Editing a nanobody against a bacterial glutaredoxin family protein

Target, a bacterial glutaredoxin family protein: MPTKGEEKTTKKRRERKKAKKKQPRVLIFTTPTCPWCRRAKRYFREKGIRFKEIDVTKDPRAAKDLVRWTGQMGVPVIRIGNHFIVGFDKAKIDKLLDIKN

Starting nanobody, numbered sequentially rather than by an antibody scheme: EVQLLESGGGEVQPGGSLRLSCAASGFTLRNQVMSWYRQAPGKQREWVSVIDNDDSTGYAESVKGRFTISRDNAKNTLYLQMSSLRAEDTAVYYCAKIAETPLEGMSLIHFYWGQGTLVTVKP

Modelled complex:
């Protein structure tokens, strides 16, 4: 909990908590050995973002869908709601999930 | 150049066994992510099994307990031991190498495929 001098911050934090409770669906398309995939997952865990992981090496339909959706075969691909982010693009992730740093 | 050559397919009775081989050239198979896929007539290619860079293995639910993936690094060869074969196992089986190339913020994934070997389980 913030200190007494952070009550304005507390109201702002409470409003961010309400927006965070309305989190859009987050999917991360990965491979087991992808370093940026591990960094993306670590970031989401640190920020309390719930997500599902889809291992494209074990799901040929997912791999095919990545090419269809994004035009390329790179991972991670992060789907937030109906938006696709290619690679670990922290600025885009923060914007779409309303993450304040 | 990366090349994968499958062999060992053929006709077999239900309940029978086959061992598929995938001879690799142009790279050392050790510590690579290698996988088997299959494609039945009129169906999409589906994942069967994987062996990861640390030799841990995974299997599709439909083949778990019946199929075993392994590799012989000295022979640079990947194997799929198939047992208790059923009619639904009839397919062209493909060996795959999954390569990753690091870029800024991501890894590009490239699949190298073999030509396939046909497994027919008689009705």
């Amino acid at each position: 909990m913030p200190t007494k001098g952070e009550e304005k911050t507390t109201k702002k934090r409470r409003e961010r908590k309400k927006a965070k409770k309305k989190q859009p669906r987050v999917l991360i398309f990965t491979t087991p050995t992808c370093p940026w995939c591990r960094r993306a997952k670590r970031y989401f865990r640190e920020k309390g973002i719930r997500f599902k992981e889809i291992d494209v090496t074990k799901d040929p339909r997912a791999a095919k869908d990545l090419v269809r959706w994004t035009g390329q075969m790179g991972v991670p691909v992060i789907r937030i709601g109906n938006h696709f982010i290619v690679g670990f693009d922290k600025a885009k992730i923060d914007k779409l999930l309303d993450i304040k740093n | 150049e990366v090349q994968l050559l499958e062999s060992g397919g053929g006709e077999v009775q239900p309940g029978g066994s086959l061992r598929l081989s995938c001879a690799a050239s142009g790279f050392t198979l050790r510590n690579q992510v290698m996988s088997w896929y299959r494609q039945a007539p009129g169906k999409q290619r589906e994942w069967v099994s994987v062996i990861d860079n640390d030799d841990s293995t995974g299997y599709a639910e439909s083949v778990k307990g019946r199929f075993t993936i392994s590799r012989d690094n000295a022979k640079n060869t990947l194997y799929l031991q198939m047992s208790s074969l059923r009619a639904e196992d009839t397919a062209v089986y493909y060996c795959a190498k999954i390569a990753e190339t690091p870029l800024e913020g991501m890894s590009l994934i490239h699949f190298y495929w073999g030509q396939g070997t046909l497994v027919t389980v008689k009705p």

All structures and outcomes here are computed predictions, not measurements.

1. Problem: In the binder's CDR3, M106 rests against target G74 and V86, while L108 only grazes target Q72, M73 and G74. What does M106F/L108F do? Solution: It gives a poorer predicted binder, so the starting sequence remains the working design. The variant cannot be placed reliably on the target, and this pair alone cannot show which ring is responsible.

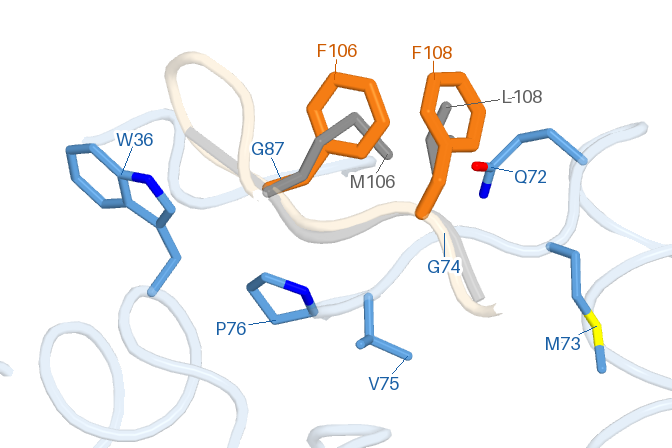
M106F/L108F with target W36, Q72 to P76 and G87; old side chains are gray, new ones orange and target residues blue. The close-ups each come from a single predicted structure, whose polar contacts are dashed; a bond that most other predictions lack is treated as absent in the text.

2. Problem: How does M106F fare alone, replacing only the methionine against target G74 and V86? Solution: It is predicted to impair binding and is dropped. No dependable pose emerges, but a flexible chain may fit this surface more easily than a rigid ring.

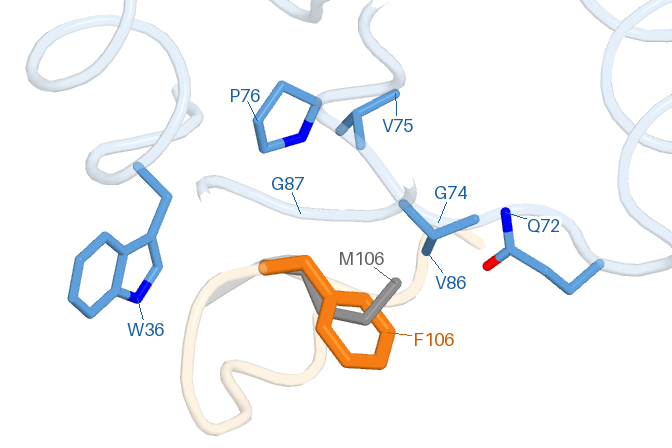
M106F, with target residues including G74, V75 and V86.

3. Problem: Binder S107, in CDR3, touches target C34 and shares a backbone hydrogen bond with target V75. What follows from S107Y? Solution: The edit is predicted to be harmful and is not kept. Its contacts are uncertain, though tyrosine may be awkwardly large where the two backbones run so close.

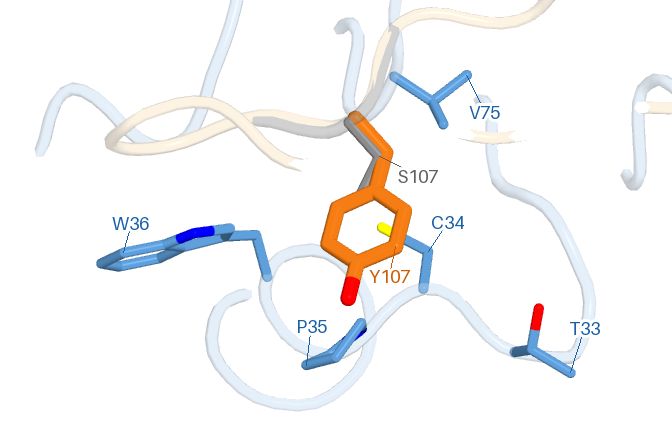
S107Y beside target T33, C34, P35, W36 and V75.

4. Problem: M106W puts tryptophan where the binder's methionine meets target G74 and V86. How does it compare? Solution: This design is a poorer predicted binder, and M106 stays. The complex is not modelled with confidence; as with phenylalanine, aromatic bulk is a plausible cause.

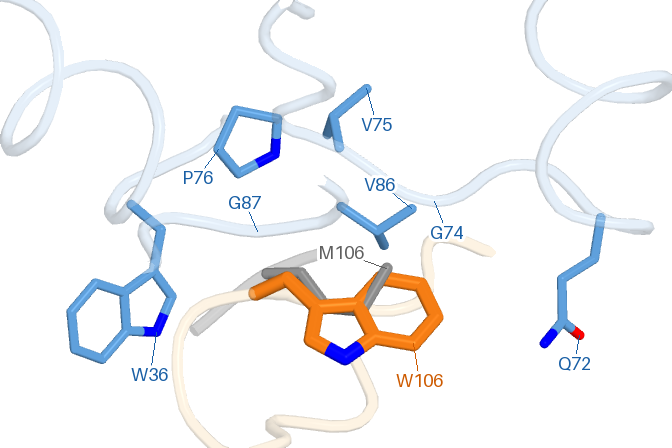
M106W, with target residues including Q72, G74 and V86.

5. Problem: Binder I109, in CDR3, lies against target T31 and V75 and pairs its backbone with target M73. What is the effect of I109Y? Solution: Predicted binding is about unchanged, and the working design keeps I109. Without a trustworthy pose, the tie is weak evidence that tyrosine fits here.

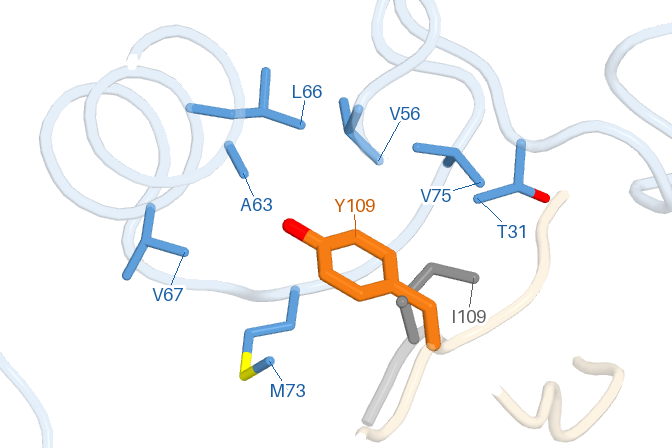
I109Y among target residues including T31, V56, M73 and V75.

6. Problem: In CDR1, binder V33 makes only glancing contact with target T33. What happens with V33L? Solution: The edit is predicted to improve binding and enters the working design. L33 settles against target P32 and T33. Elsewhere, binder D52 gains contact with target P32, and binder F111 with target A63. Leucine reaches one carbon farther than valine, which probably lets it cover the nonpolar proline ring.

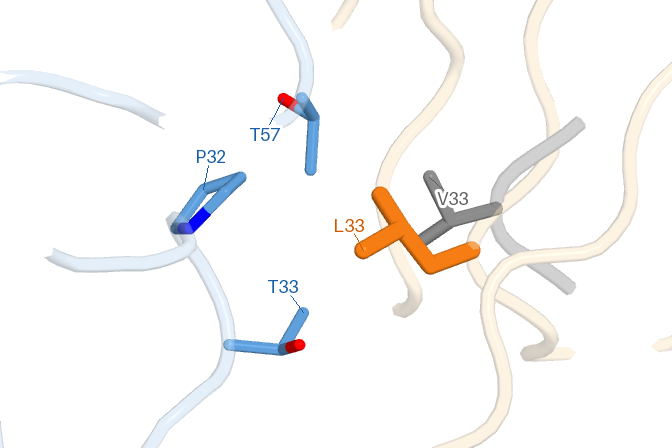
V33L with target P32, T33 and T57.

7. Problem: In the working design, CDR3 residues G105 and S107 form backbone hydrogen bonds with target F88 and V75, respectively. What does G105E/S107V change? Solution: The pair is predicted to be harmless but brings no clear gain, so it is not adopted. Both backbone bonds persist, while E105 meets target W36 and F88, and V107 meets target C34. The added packing may be offset by a cost, such as partly shielding glutamate's charge from water, but the two effects cannot be separated.

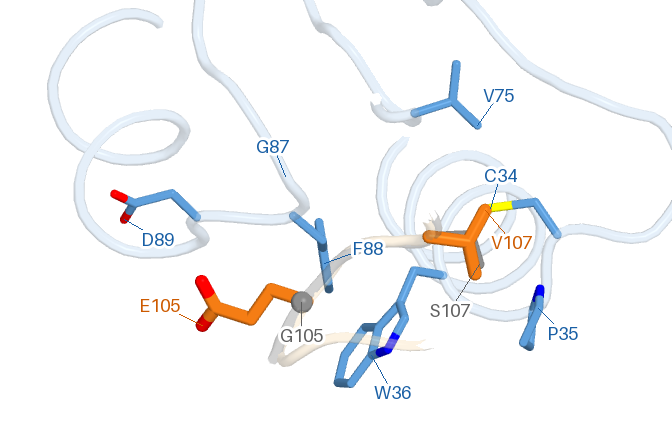
G105E/S107V, with target residues including C34, W36, V75 and F88.

8. Problem: Binder E100 hydrogen-bonds to target T31 and T33 and leans on the latter; binder F111 touches target A63 and M73. How does the CDR3 pair E100M/F111Y fare? Solution: It yields a better predicted binder, which becomes the working design. M100 keeps the contact with target T33 without the hydrogen bonds. Y111 retains target M73 but not A63, and binder D52 loses target P32. The shrinking contacts do not explain the gain. Perhaps glutamate's hydrogen bonds did not repay the cost of burying a charge, but neither edit can be credited alone.

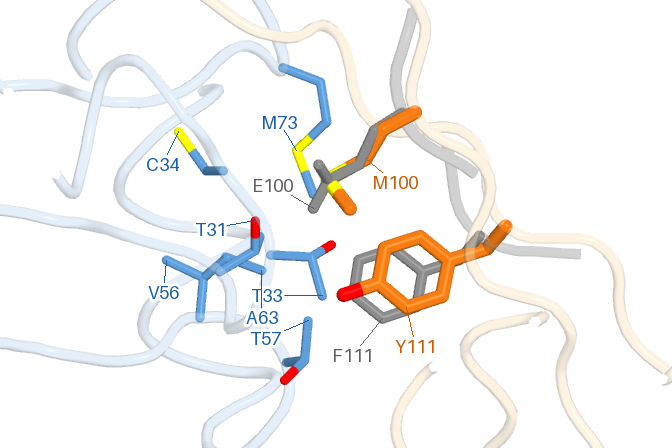
E100M/F111Y, with target residues including T31, T33, A63 and M73.

9. Problem: Binder L33 now sits against target P32, while binder I109 contacts target T31 and V75 and the backbone of M73. What comes of swapping isomers with L33I/I109L? Solution: The result is a far poorer predicted binder and is discarded. L109 preserves the old contacts, but I33 leaves target P32 and only brushes T33. Binder W47 and M100 lose their packing against target T57 and T33, respectively, although binder N53 gains a hydrogen bond to target T33. These changes suggest position 33 as the cause without isolating it.

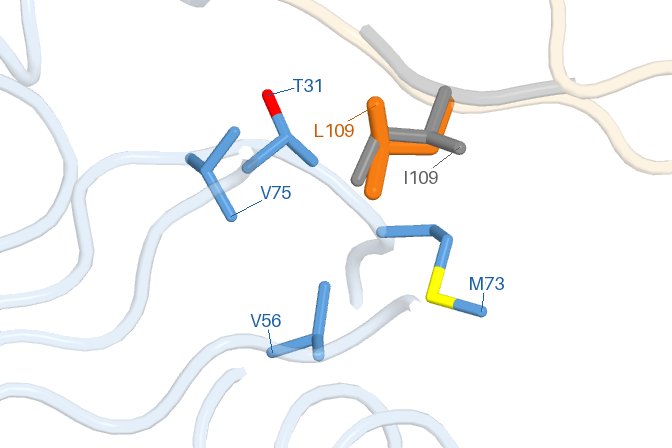
The I109L edit with target T31, V56, M73 and V75.

10. Problem: Binder G105 has no side chain and meets target F88 through a backbone hydrogen bond. What does G105V do? Solution: It is predicted to impair binding severely, so glycine stays. V105 keeps the bond and adds packing against target G87 and F88, leaving the loss unexplained by contacts. Valine branches at its beta carbon, right beside the backbone, and may strain a loop shape that glycine adopts easily.

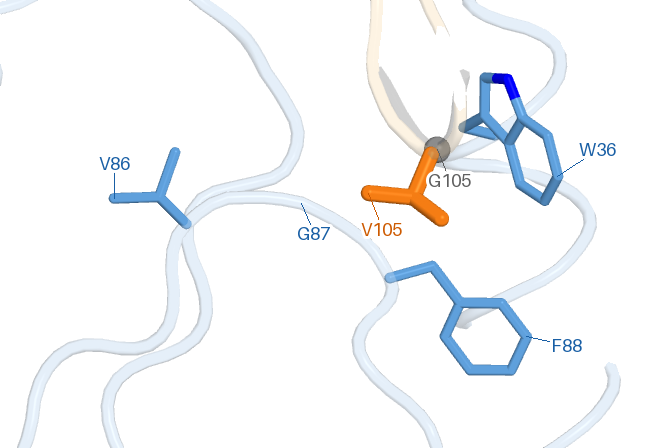
G105V with target W36, V86, G87 and F88.

11. Problem: In CDR3, binder I98 rests on target T57, and binder M100 on target T33. What is the outcome of I98S/M100Y? Solution: The pair is predicted to be very harmful and is rejected. No reliable pose is available to interpret. Serine may give up useful nonpolar packing, tyrosine may crowd the loop around target T33, or both may contribute.

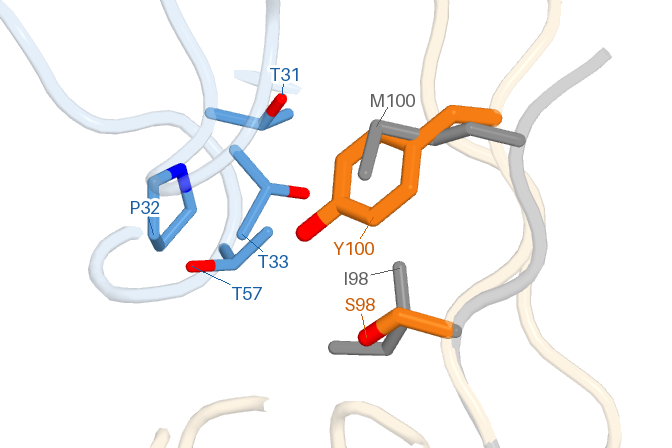
I98S/M100Y laid onto the earlier design's pose, with target T31, P32, T33 and T57.

12. Problem: G105N places a small amide on the binder residue whose backbone pairs with target F88. How does the design respond? Solution: The edit is predicted to be helpful and joins the working design. N105 retains the backbone bond and lies against target W36, G87 and F88. The hydrogen bond to target W36 passes from the backbone of binder L103 to that of E104, and binder W47 loses contact with target T57. Since valine also added packing, backbone fit is the likelier distinction. Asparagine readily takes conformations typical of glycine and, like the glutamate tolerated in design 7, lacks a beta branch.

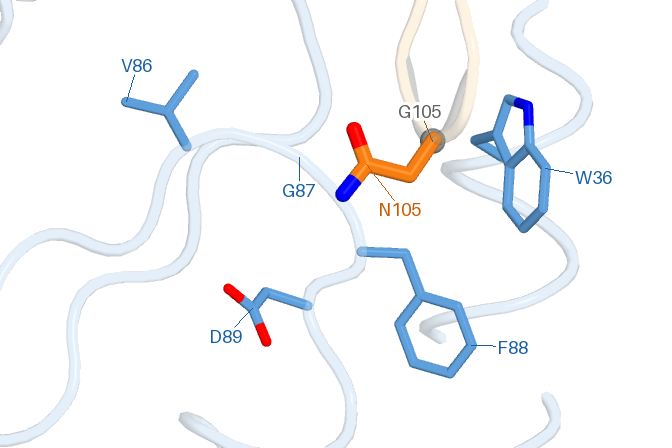
G105N with target W36 and V86 to D89.

13. Problem: Binder L108 only skims target Q72, M73 and G74. What happens with L108N? Solution: This design is a poorer predicted binder, so leucine is retained. N108 still lightly touches target M73 and G74, and such a small change in contacts explains little. Leucine may help support the extended backbone between binder S107 and I109, both of which bond to the target.

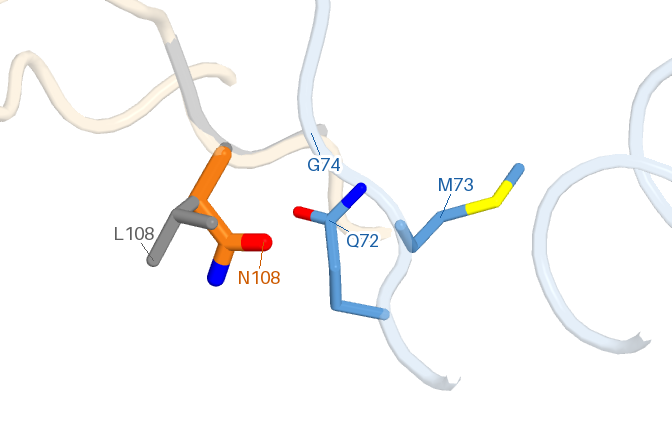
L108N beside target Q72, M73 and G74.

14. Problem: Binder M106 still contacts target G74 and V86, and binder S107 pairs with the backbone of target V75. What does M106W/S107Y do in the present working design? Solution: It is predicted to impair binding and is set aside. W106 spreads over target Q72, G74, V86 and G87. Y107 keeps the backbone bond and reaches target C34, P35 and W36, while binder I109 gains target G74. Accommodating the large rings may cost more than their extra contacts return.

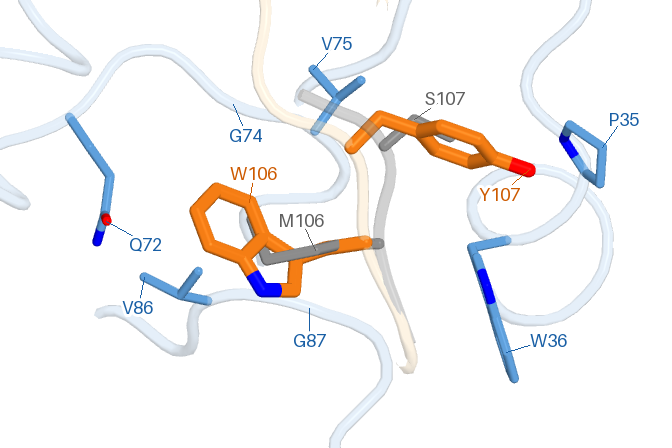
M106W/S107Y, with target residues including P35, W36, G74 and V86.

15. Problem: Binder L33 lies against target P32. What is the effect of L33I by itself? Solution: It is predicted to be highly harmful, and L33 stays. I33 touches target T33 instead of P32. Isoleucine, like the original valine, branches near the backbone and misses the proline, suggesting that leucine's more distant branch is what fits. This edit could account for the loss in design 9, although I109L remains untested alone.

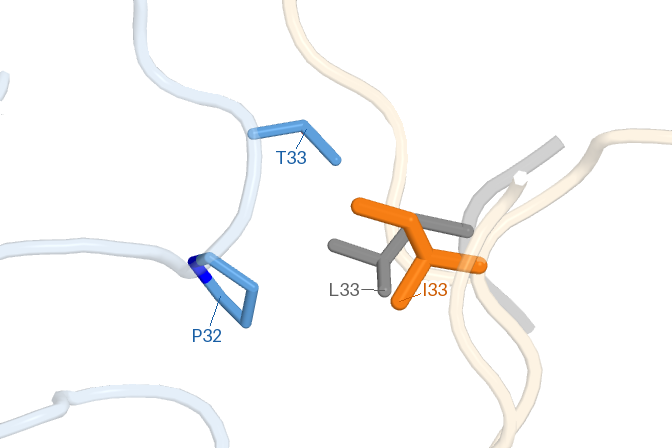
L33I with target P32 and T33.

16. Problem: With S107 left in place, how does M106W fare now, at the binder's contact with target G74 and V86? Solution: It makes a poorer predicted binder, and the working design stands. W106 covers target Q72, G74, V86 and G87, and binder I109 again gains target G74. The broader contact does not explain the loss, but every aromatic replacement tried here is consistent with a preference for methionine's slim, adaptable chain.

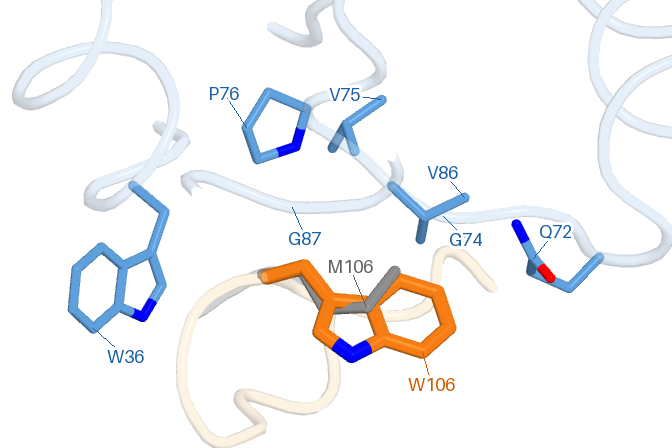
M106W, with target residues including Q72, G74, V86 and G87.

The best design overall carries V33L/E100M/G105N/F111Y. It is a far better predicted binder than the start, and its interface is modelled with confidence.

Final sequence: EVQLLESGGGEVQPGGSLRLSCAASGFTLRNQLMSWYRQAPGKQREWVSVIDNDDSTGYAESVKGRFTISRDNAKNTLYLQMSSLRAEDTAVYYCAKIAMTPLENMSLIHYYWGQGTLVTVKP

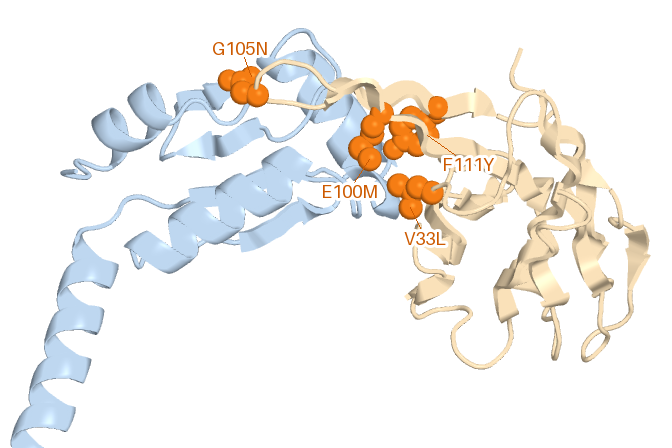
The whole final complex, with the target pale blue, the binder pale orange and side chains that differ from the start as orange spheres.

Against this target, the predictions favor a CDR3 that pairs backbone to backbone, joining binder 105, 107 and 109 to target F88, V75 and M73, respectively. Along that stretch they favor asparagine at 105 beside target W36, flexible methionine at 106 against target G74 and V86, a small residue at 107, and leucine over asparagine at 108. Binder I109 supplies nonpolar packing against target T31, M73 and V75.

Around target P32 to C34, they favor binder leucine at 33 to reach the proline, and methionine at 100, whose benefit is seen only together with tyrosine at 111. Binder I98 and framework residues Y37 and W47 cover target T57, K58 and P60, though none is tested alone.

The predictions argue against beta-branched side chains at binder 33 and 105, aromatic rings at 106 and 107, and the I98S/M100Y pair. At these positions, a suitable side-chain shape appears to matter more than touching more of the target.